The target is 5-carboxymethyl-2-hydroxymuconate isomerase, an enzyme from Emcibacteraceae. The binding site is mostly helical, running along the stretch from Val-Ala-Gln to Lys-Ser in the second half of the chain.

Target sequence: MPHLVIEYAKDLEPQLTPGQLIEKAFGGAVQSGLFTTDDIKIRVRAYEDYQIGTGENRFINITAHILSGRTVAQKSSLTDAILMQLKSLKLGAIELTVQVYNIERETYAKARF

The starting binder is a helical miniprotein of 68 residues: GNLAEYARLFPTVEELEGMSDEEFIRARRRFRRRLDRASFDEQYLLLMVFVGLVIEALARAEERKRRQ

Here is the predicted structure of the unmutated complex.
Amino acid sequence: MPHLVIEYAKDLEPQLTPGQLIEKAFGGAVQSGLFTTDDIKIRVRAYEDYQIGTGENRFINITAHILSGRTVAQKSSLTDAILMQLKSLKLGAIELTVQVYNIERETYAKARF
Amino acid sequence: GNLAEYARLFPTVEELEGMSDEEFIRARRRFRRRLDRASFDEQYLLLMVFVGLVIEALARAEERKRRQ
Repeated sequence: MPHLVIEYAKDLEPQLTPGQLIEKAFGGAVQSGLFTTDDIKIRVRAYEDYQIGTGENRFINITAHILSGRTVAQKSSLTDAILMQLKSLKLGAIELTVQVYNIERETYAKARF
Repeated sequence: GNLAEYARLFPTVEELEGMSDEEFIRARRRFRRRLDRASFDEQYLLLMVFVGLVIEALARAEERKRRQ
């Protein structure tokens, strides 16, 4: 556990693949030191329709859902590391955002069959 | 940017280890204001340095707790 959800503007695809986004998100999560690497779960979705402010900026947004109990420094190291990884793609003018939500430990359920 | 600005922008690992949540929030806010003004290439470098320092400080703090 964590769950990382990647959402991005589909018109970025001439410049990148979804696989590259997964790789960068994974790298940032690993760098944070917060997780066992085998527990990191990532999924990605492209959006054809979107708006960023009043302009024509494209976007990448990553949401990390992590178990509660971490400090501001721990959570921000995760978001800043992921942001750093995304910036390494050098996509030019783009809206990059990363956020963290807590998962309540006592209500989280997990199984592998 | 100039060397004095960078020295003020980046706390040492030891300083980061000793910060309360409030102190860390202020330090990160100062960093983010500088980041928002930076060019794309400079932003990547600033993030690399700051993130590396914070992660190292967190690793040292965690190791210290395990020895208690």

On the target, the site spans the helix from Val72 to Ser88, with Gln31 and Ser32 alongside and Lys90 in the following loop. The binder meets it with its third and fourth helices. Each design mutates the template, meaning the best design so far, and is compared with it. All structures and binding outcomes here come from computer prediction, not measurement.

## Design 1: Phe24Pro and Leu58Thr

The Phe24Pro and Leu58Thr changes seem to hurt predicted binding badly. In the template, binder Phe24 rests against target Val72 and Ala73, and binder Leu58 against Ala73 and Gln74. The variant has no reliable bound arrangement. Both mutations shrink the nonpolar cover on this end of the site, and proline may also distort the third helix.

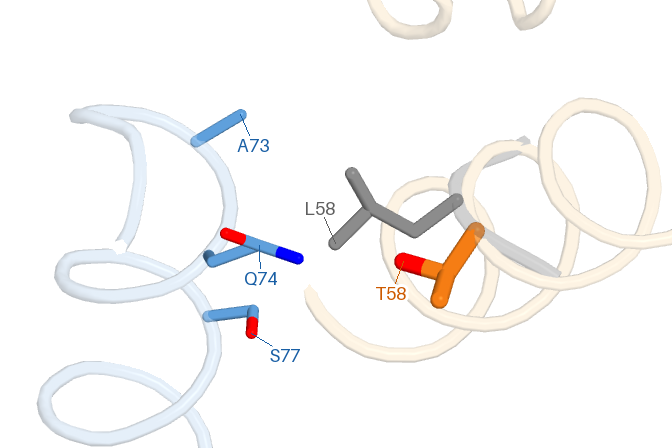
Leu58Thr, overlaid on the template's pose near target Ala73, Gln74 and Ser77, with the old side chain gray, the new one orange and target residues blue. Dashes in these pictures mark polar contacts in a single prediction; some don't hold up in repeat predictions, and the text doesn't count them.

## Design 2: Phe24Val and Leu47Phe

The way I see it, Phe24Val with Leu47Phe is a large loss for predicted binding. Binder Leu47 normally nestles against target Leu83, Met84 and Lys87, but this variant cannot be placed with confidence. Valine may be too short to reach Val72 and Ala73, or the new ring may crowd the spot that leucine fills.

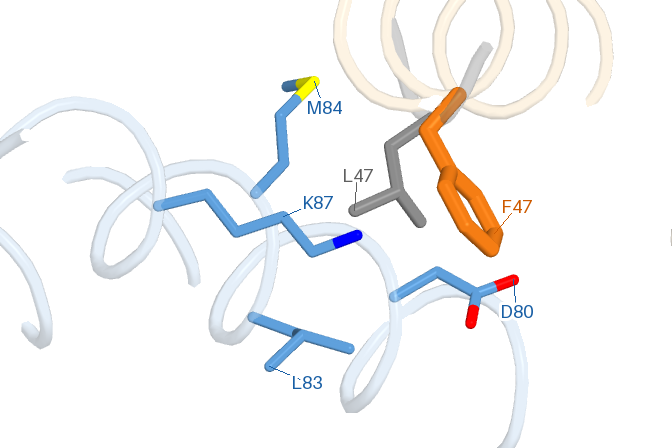
Leu47Phe beside target Asp80, Leu83, Met84 and Lys87.

## Design 3: Phe50Gly

Binding after Phe50Gly is predicted to be much weaker, with no dependable pose. Binder Phe50 only grazes target Asp80, so its contacts hardly explain the drop. Glycine removes a large side chain and favors helices poorly, so it may unsettle the fourth helix, which supplies much of the interface.

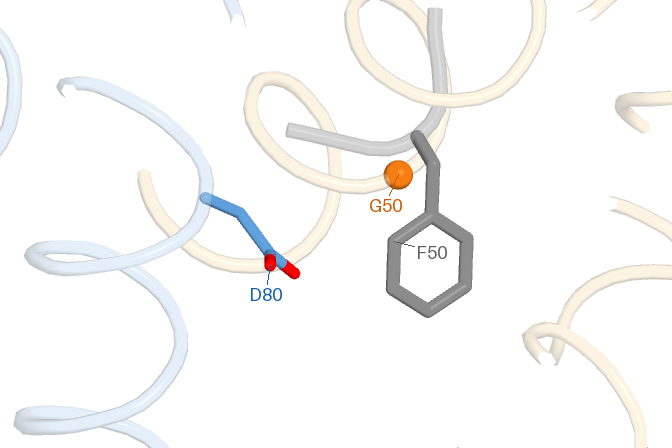
Phe50Gly next to target Asp80.

## Design 4: Arg34Tyr

Arg34Tyr in the binder is likely on par with the template in predicted binding. Neither side chain keeps a steady hold on the target, which probably explains why the charge is dispensable. Binder Leu47 picks up a contact with target Asp80, to no evident benefit.

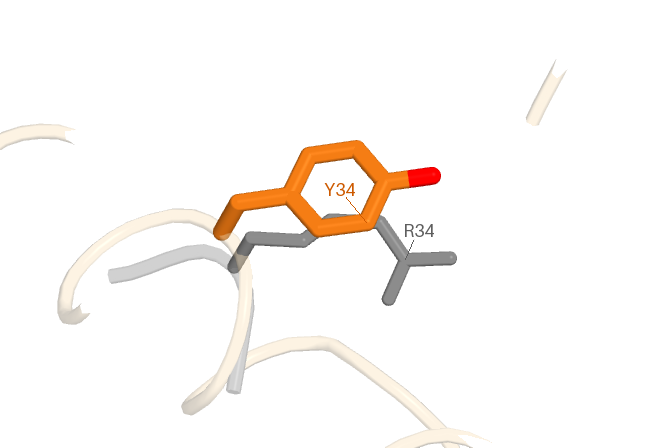
Arg34Tyr, with no target residue close enough to draw.

## Design 5: Arg28Asn, Met48Trp and Leu58Val

The Arg28Asn, Met48Trp and Leu58Val changes seem to hurt a great deal in the prediction. Binder Arg28 lies against target Ser76 and forms a salt bridge with Asp80, while the short, neutral asparagine just brushes Ser76. Trp48 still meets target Met84, and Val58 keeps Gln74 but loses Ala73.

Elsewhere, the binder's grip on Lys87 and Lys90 loosens, and its Asp21 gains a hydrogen bond to the backbone of target Val72. The lost salt bridge is a plausible culprit, though it isn't tested alone.

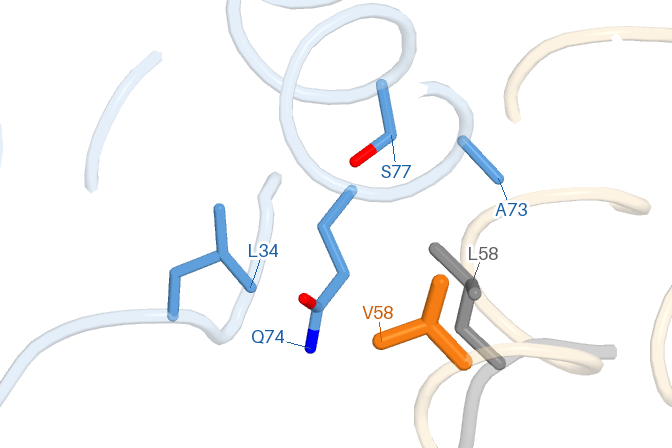
Leu58Val among target Leu34, Ala73, Gln74 and Ser77.

## Design 6: Phe31Met

The way I see it, Phe31Met is a non-event for predicted binding. Binder position 31 has no lasting target contact with either residue, and both are hydrophobic. A few contacts shift elsewhere without changing the outcome.

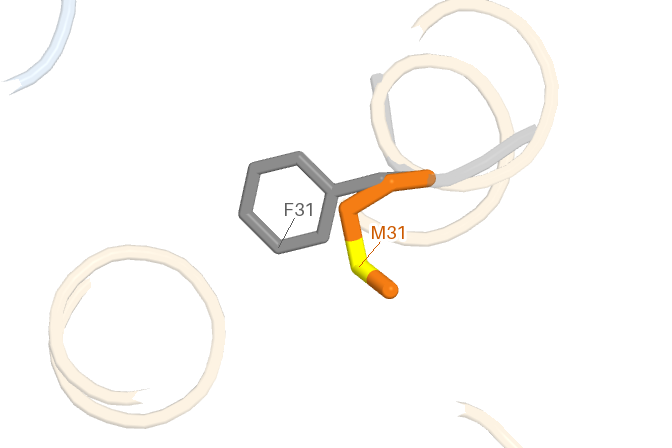
Phe31Met, with no target residue near enough to show.

## Design 7: Asp21Met, Phe24Asn and Gln43Ser

Binding after Asp21Met, Phe24Asn and Gln43Ser is expected to be far weaker, and no convincing pose emerges. In the template, Asp21 skims target Thr71 and Val72, Phe24 covers Val72 and Ala73, and Gln43 hydrogen bonds to Lys87. Asparagine is a poor match for that nonpolar patch and serine may fall short of the lysine, so both ends of the interface could suffer.

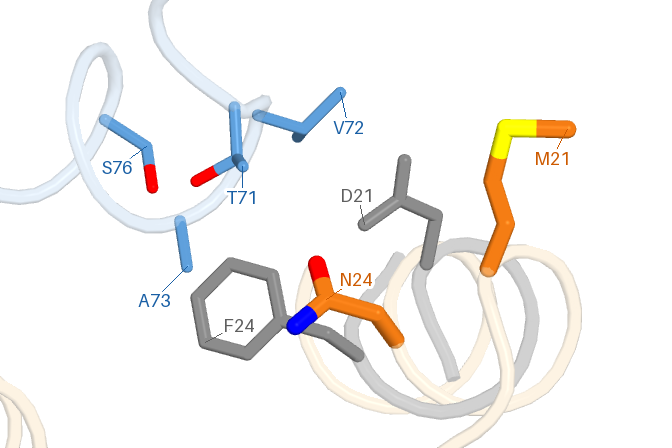
Phe24Asn and Asp21Met, overlaid on the template's pose near target Thr71, Val72, Ala73 and Ser76.

## Design 8: Phe31Met, Leu46Met and Leu53Phe

With Phe31Met, Leu46Met and Leu53Phe, the binder is likely level with the template in predicted binding. Met31 comes just within reach of target Asp80, while positions 46 and 53 have no steady contact before or after. Exchanging hydrophobic residues away from the interface appears to be tolerated.

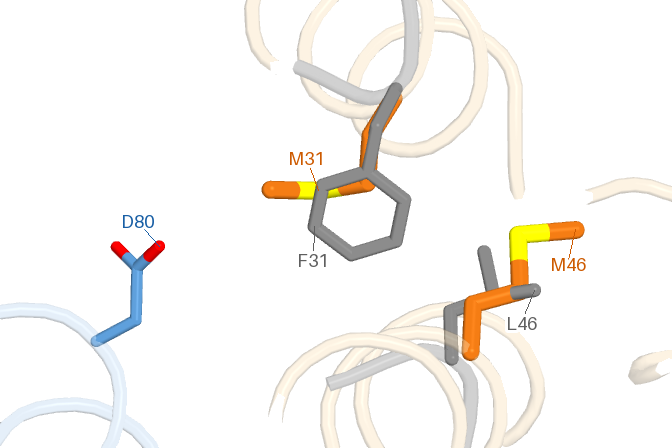
Phe31Met and Leu46Met, with target Asp80.

## Design 9: Phe24Ile, Phe40Trp and Leu47Phe

The Phe24Ile, Phe40Trp and Leu47Phe changes seem to hurt predicted binding severely, leaving the pose uncertain. All three alter contact residues, including binder Phe40, which leans on target Lys87 and Lys90. The replacements are still hydrophobic, which suggests that shape matters too, but the blame can't be assigned to any one.

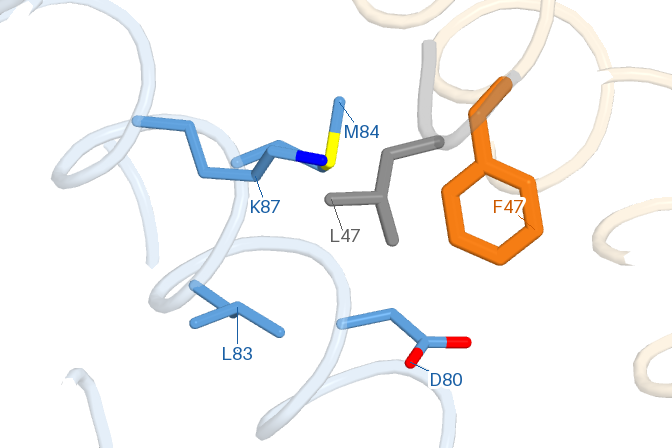
Leu47Phe near target Asp80, Leu83, Met84 and Lys87.

## Design 10: Ile25Ala and Leu53Asn

The way I see it, Ile25Ala with Leu53Asn is a loss for predicted binding. Binder Ile25 presses against target Val72, and the smaller alanine gives up that contact. Position 53 stays off the interface, although a polar asparagine there could disturb the binder's own packing.

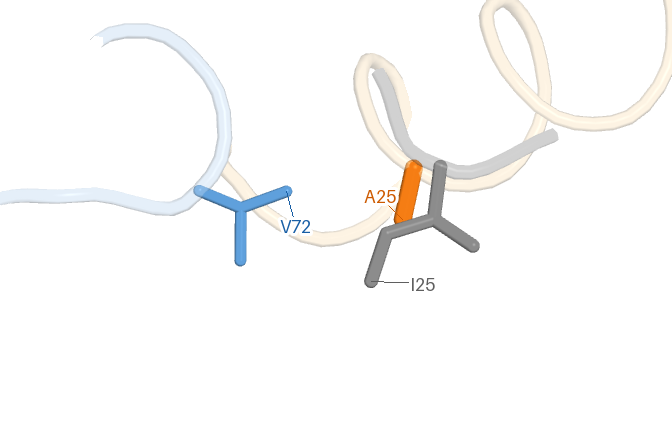
Ile25Ala beside target Val72.

## Design 11: Phe40Met

Binding after Phe40Met is predicted to be about the same. The methionine leaves target Lys87 and Lys90 and settles against Gly92. The ring's contact with the lysines therefore looks replaceable.

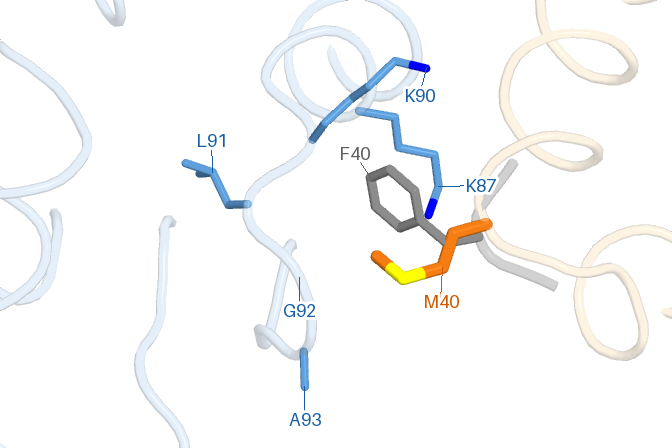
Phe40Met near target Lys87, Lys90, Leu91, Gly92 and Ala93.

## Design 12: Asp21Glu and Met48Leu

Asp21Glu and Met48Leu likely make a better binder than the template, according to the prediction. Where Asp21 only skims the target, Glu21 lies against Val72 and hydrogen bonds to its backbone, probably helped by its extra carbon. Leu48 keeps methionine's contact with target Met84, while binder Leu47 slips off Lys87. This design becomes the template, carrying both mutations forward.

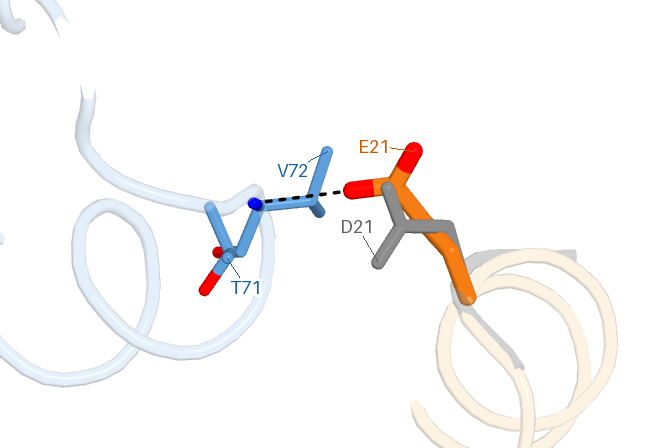
Asp21Glu beside target Thr71 and Val72.

## Design 13: Glu21Phe, Arg28Asn and Phe40Met

The Glu21Phe, Arg28Asn and Phe40Met changes seem to hurt heavily, with no trustworthy complex predicted. Phenylalanine's side chain cannot hydrogen bond to target Val72, and asparagine cannot form the salt bridge to Asp80. Since Phe40Met was harmless alone on the earlier template, suspicion falls on the other two.

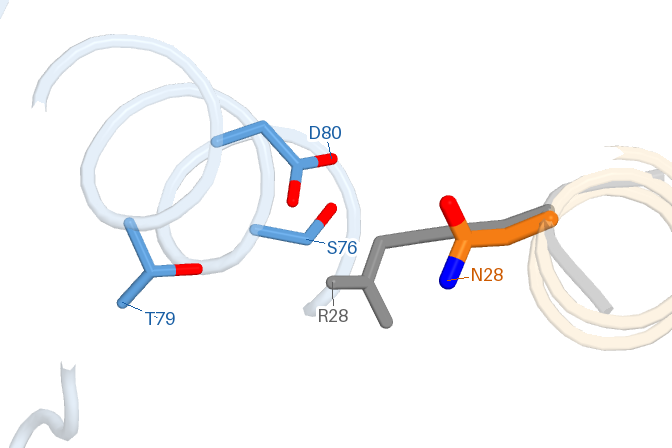
Arg28Asn, overlaid on the template's pose near target Ser76, Thr79 and Asp80.

## Design 14: Glu21Asp

The way I see it, Glu21Asp is a major loss for predicted binding. The charge is unchanged, but aspartate loses both the packing and the hydrogen bond with target Val72, and only brushes Thr71. It did make that bond in design 5, so it seems able to reach, just less reliably. Because Leu48 is still present, this reversal points to Glu21 as the source of the gain in design 12.

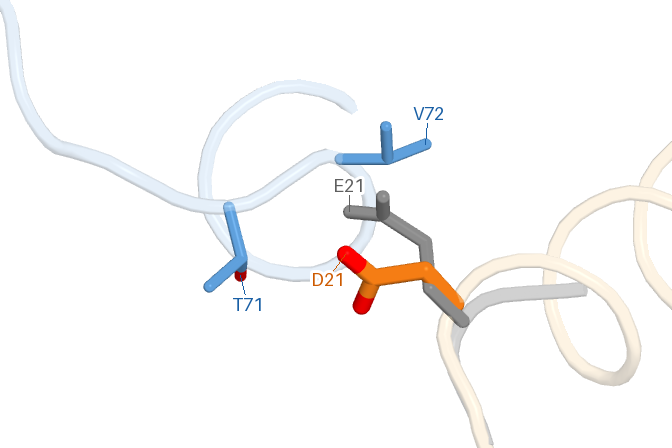
Glu21Asp next to target Thr71 and Val72.

## Design 15: Asp41Glu

Binding after Asp41Glu is expected to be essentially the same. Neither acid makes a steady target contact from binder position 41 here. Extra length presumably helps only when it brings a partner within reach.

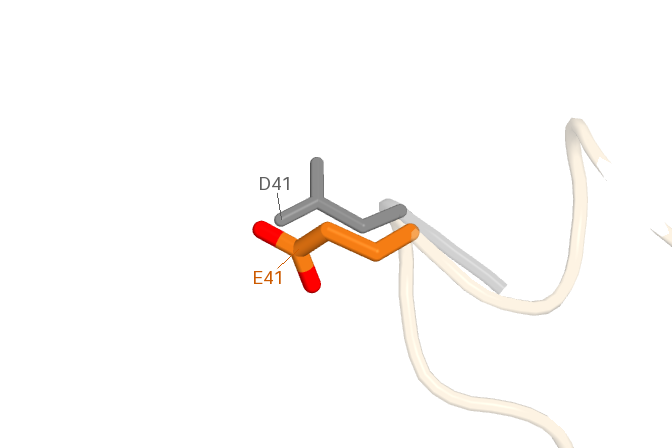
Asp41Glu, with no target residue close enough to draw.

## Design 16: Phe31Met

Phe31Met in the binder is likely on par with the current template in predicted binding. Both side chains merely graze target Asp80, and the result agrees with the earlier tests of this mutation.

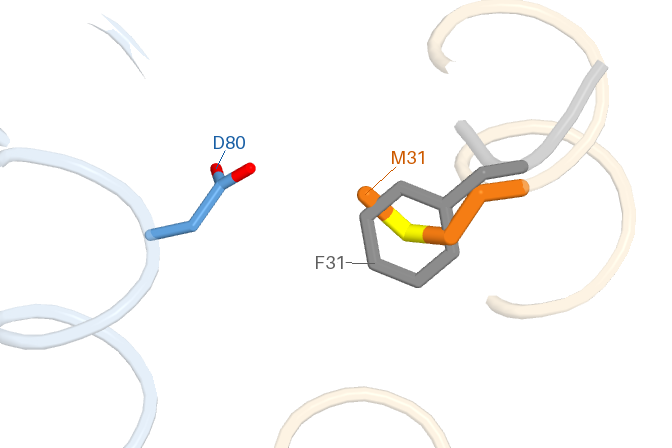
Phe31Met near target Asp80.

## Design 17: Ile25Pro and Leu47Val

The Ile25Pro and Leu47Val changes seem to hurt predicted binding sharply, and the binder finds no well-defined position. In the template, Ile25 covers target Val72, and Leu47 covers Leu83 and Met84. Proline may bend the third helix, while the shorter valine may leave a gap at the other patch.

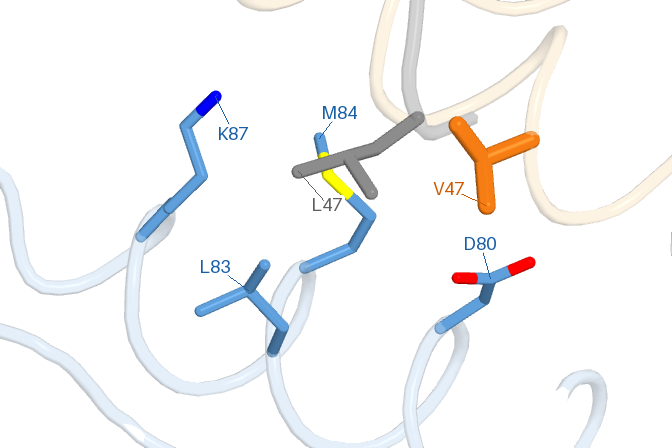
Leu47Val beside target Asp80, Leu83, Met84 and Lys87.

## Design 18: Phe40Ser

The way I see it, Phe40Ser is a gain for predicted binding. Phenylalanine only leans on target Lys87, whereas serine hydrogen bonds to it, and binder Leu47 regains its own contact with that lysine. Since methionine made no difference here, a small polar partner appears to suit Lys87 better than hydrophobic bulk. This design becomes the template.

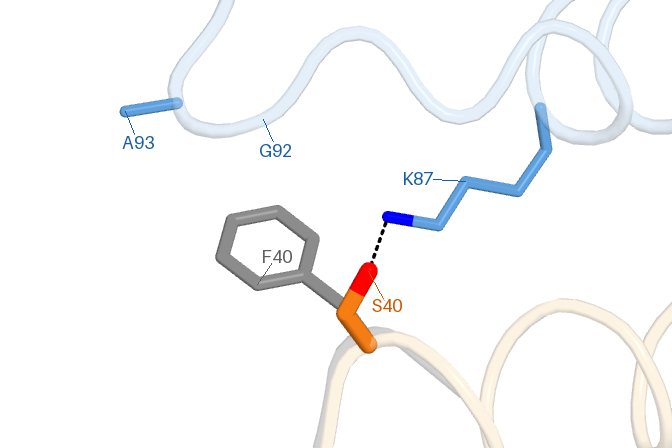
Phe40Ser near target Lys87, Gly92 and Ala93.

## Design 19: Gly18Tyr, Phe50Trp and Gly52Pro

Binding after Gly18Tyr, Phe50Trp and Gly52Pro is predicted to be stronger. Phe50 hardly reaches target Asp80, but Trp50 lies against it and forms a hydrogen bond, which its ring NH makes possible. Binder Val51 also gains target Met84, and binder Ile55 gains Ser32.

Positions 18 and 52 have no steady target contact before or after, though proline could reshape the fourth helix. Trp50 offers the most direct explanation, but no variant separates the three. All are carried forward.

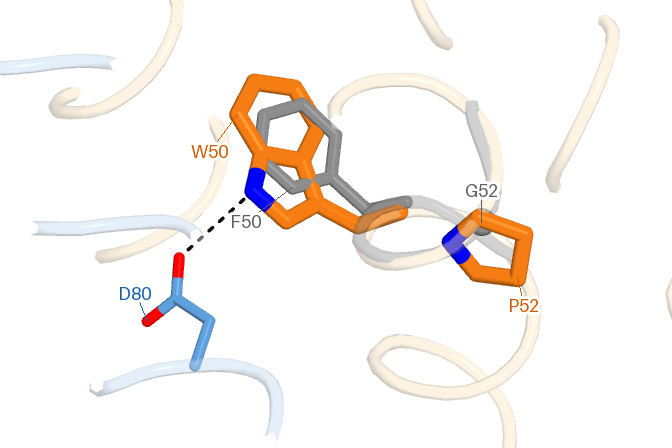
Phe50Trp and Gly52Pro, with target Asp80.

## The final design

Design 19 is the best overall, with a confidently modelled interface and predicted binding far better than the start. It carries Gly18Tyr, Asp21Glu, Phe40Ser, Met48Leu, Phe50Trp and Gly52Pro.

Final sequence: GNLAEYARLFPTVEELEYMSEEEFIRARRRFRRRLDRASSDEQYLLLLVWVPLVIEALARAEERKRRQ

In this complex, binder Glu21 still rests on target Val72, although its hydrogen bond is no longer seen. Binder Asp41 now forms a salt bridge with target Lys90.

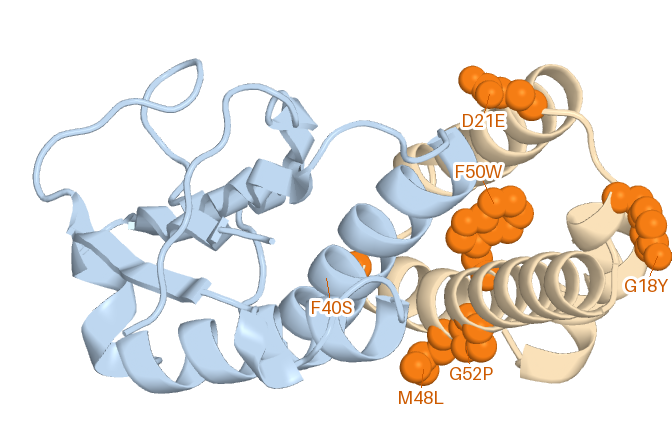
The whole final complex, with the target pale blue, the binder pale orange and side chains that differ from the start as orange spheres.

## What this target wants

The predictions favor nonpolar cover on two patches. Binder Phe24, Ile25 and Leu58 gather around target Val72 and Ala73, with Ile55 nearby on Gln31 and Ser32. Binder Tyr44, Leu47, Leu48 and Val51 surround target Met84.

They also favor polar groups that reach a partner. At binder position 21, that means glutamate over aspartate beside Val72. Target Asp80 is well served by a positive Arg28 and a bulky hydrogen bond donor in Trp50, and target Lys87 by Ser40 and Gln43.

The changes to avoid are glycine at binder position 50 and shortening Glu21. Replacing Phe24, Ile25, Arg28, Leu47 or Leu58 also looks risky, although those were only changed alongside other mutations. Binder positions 31, 34, 41 and 46 accept the substitutions tried, with no predicted gain.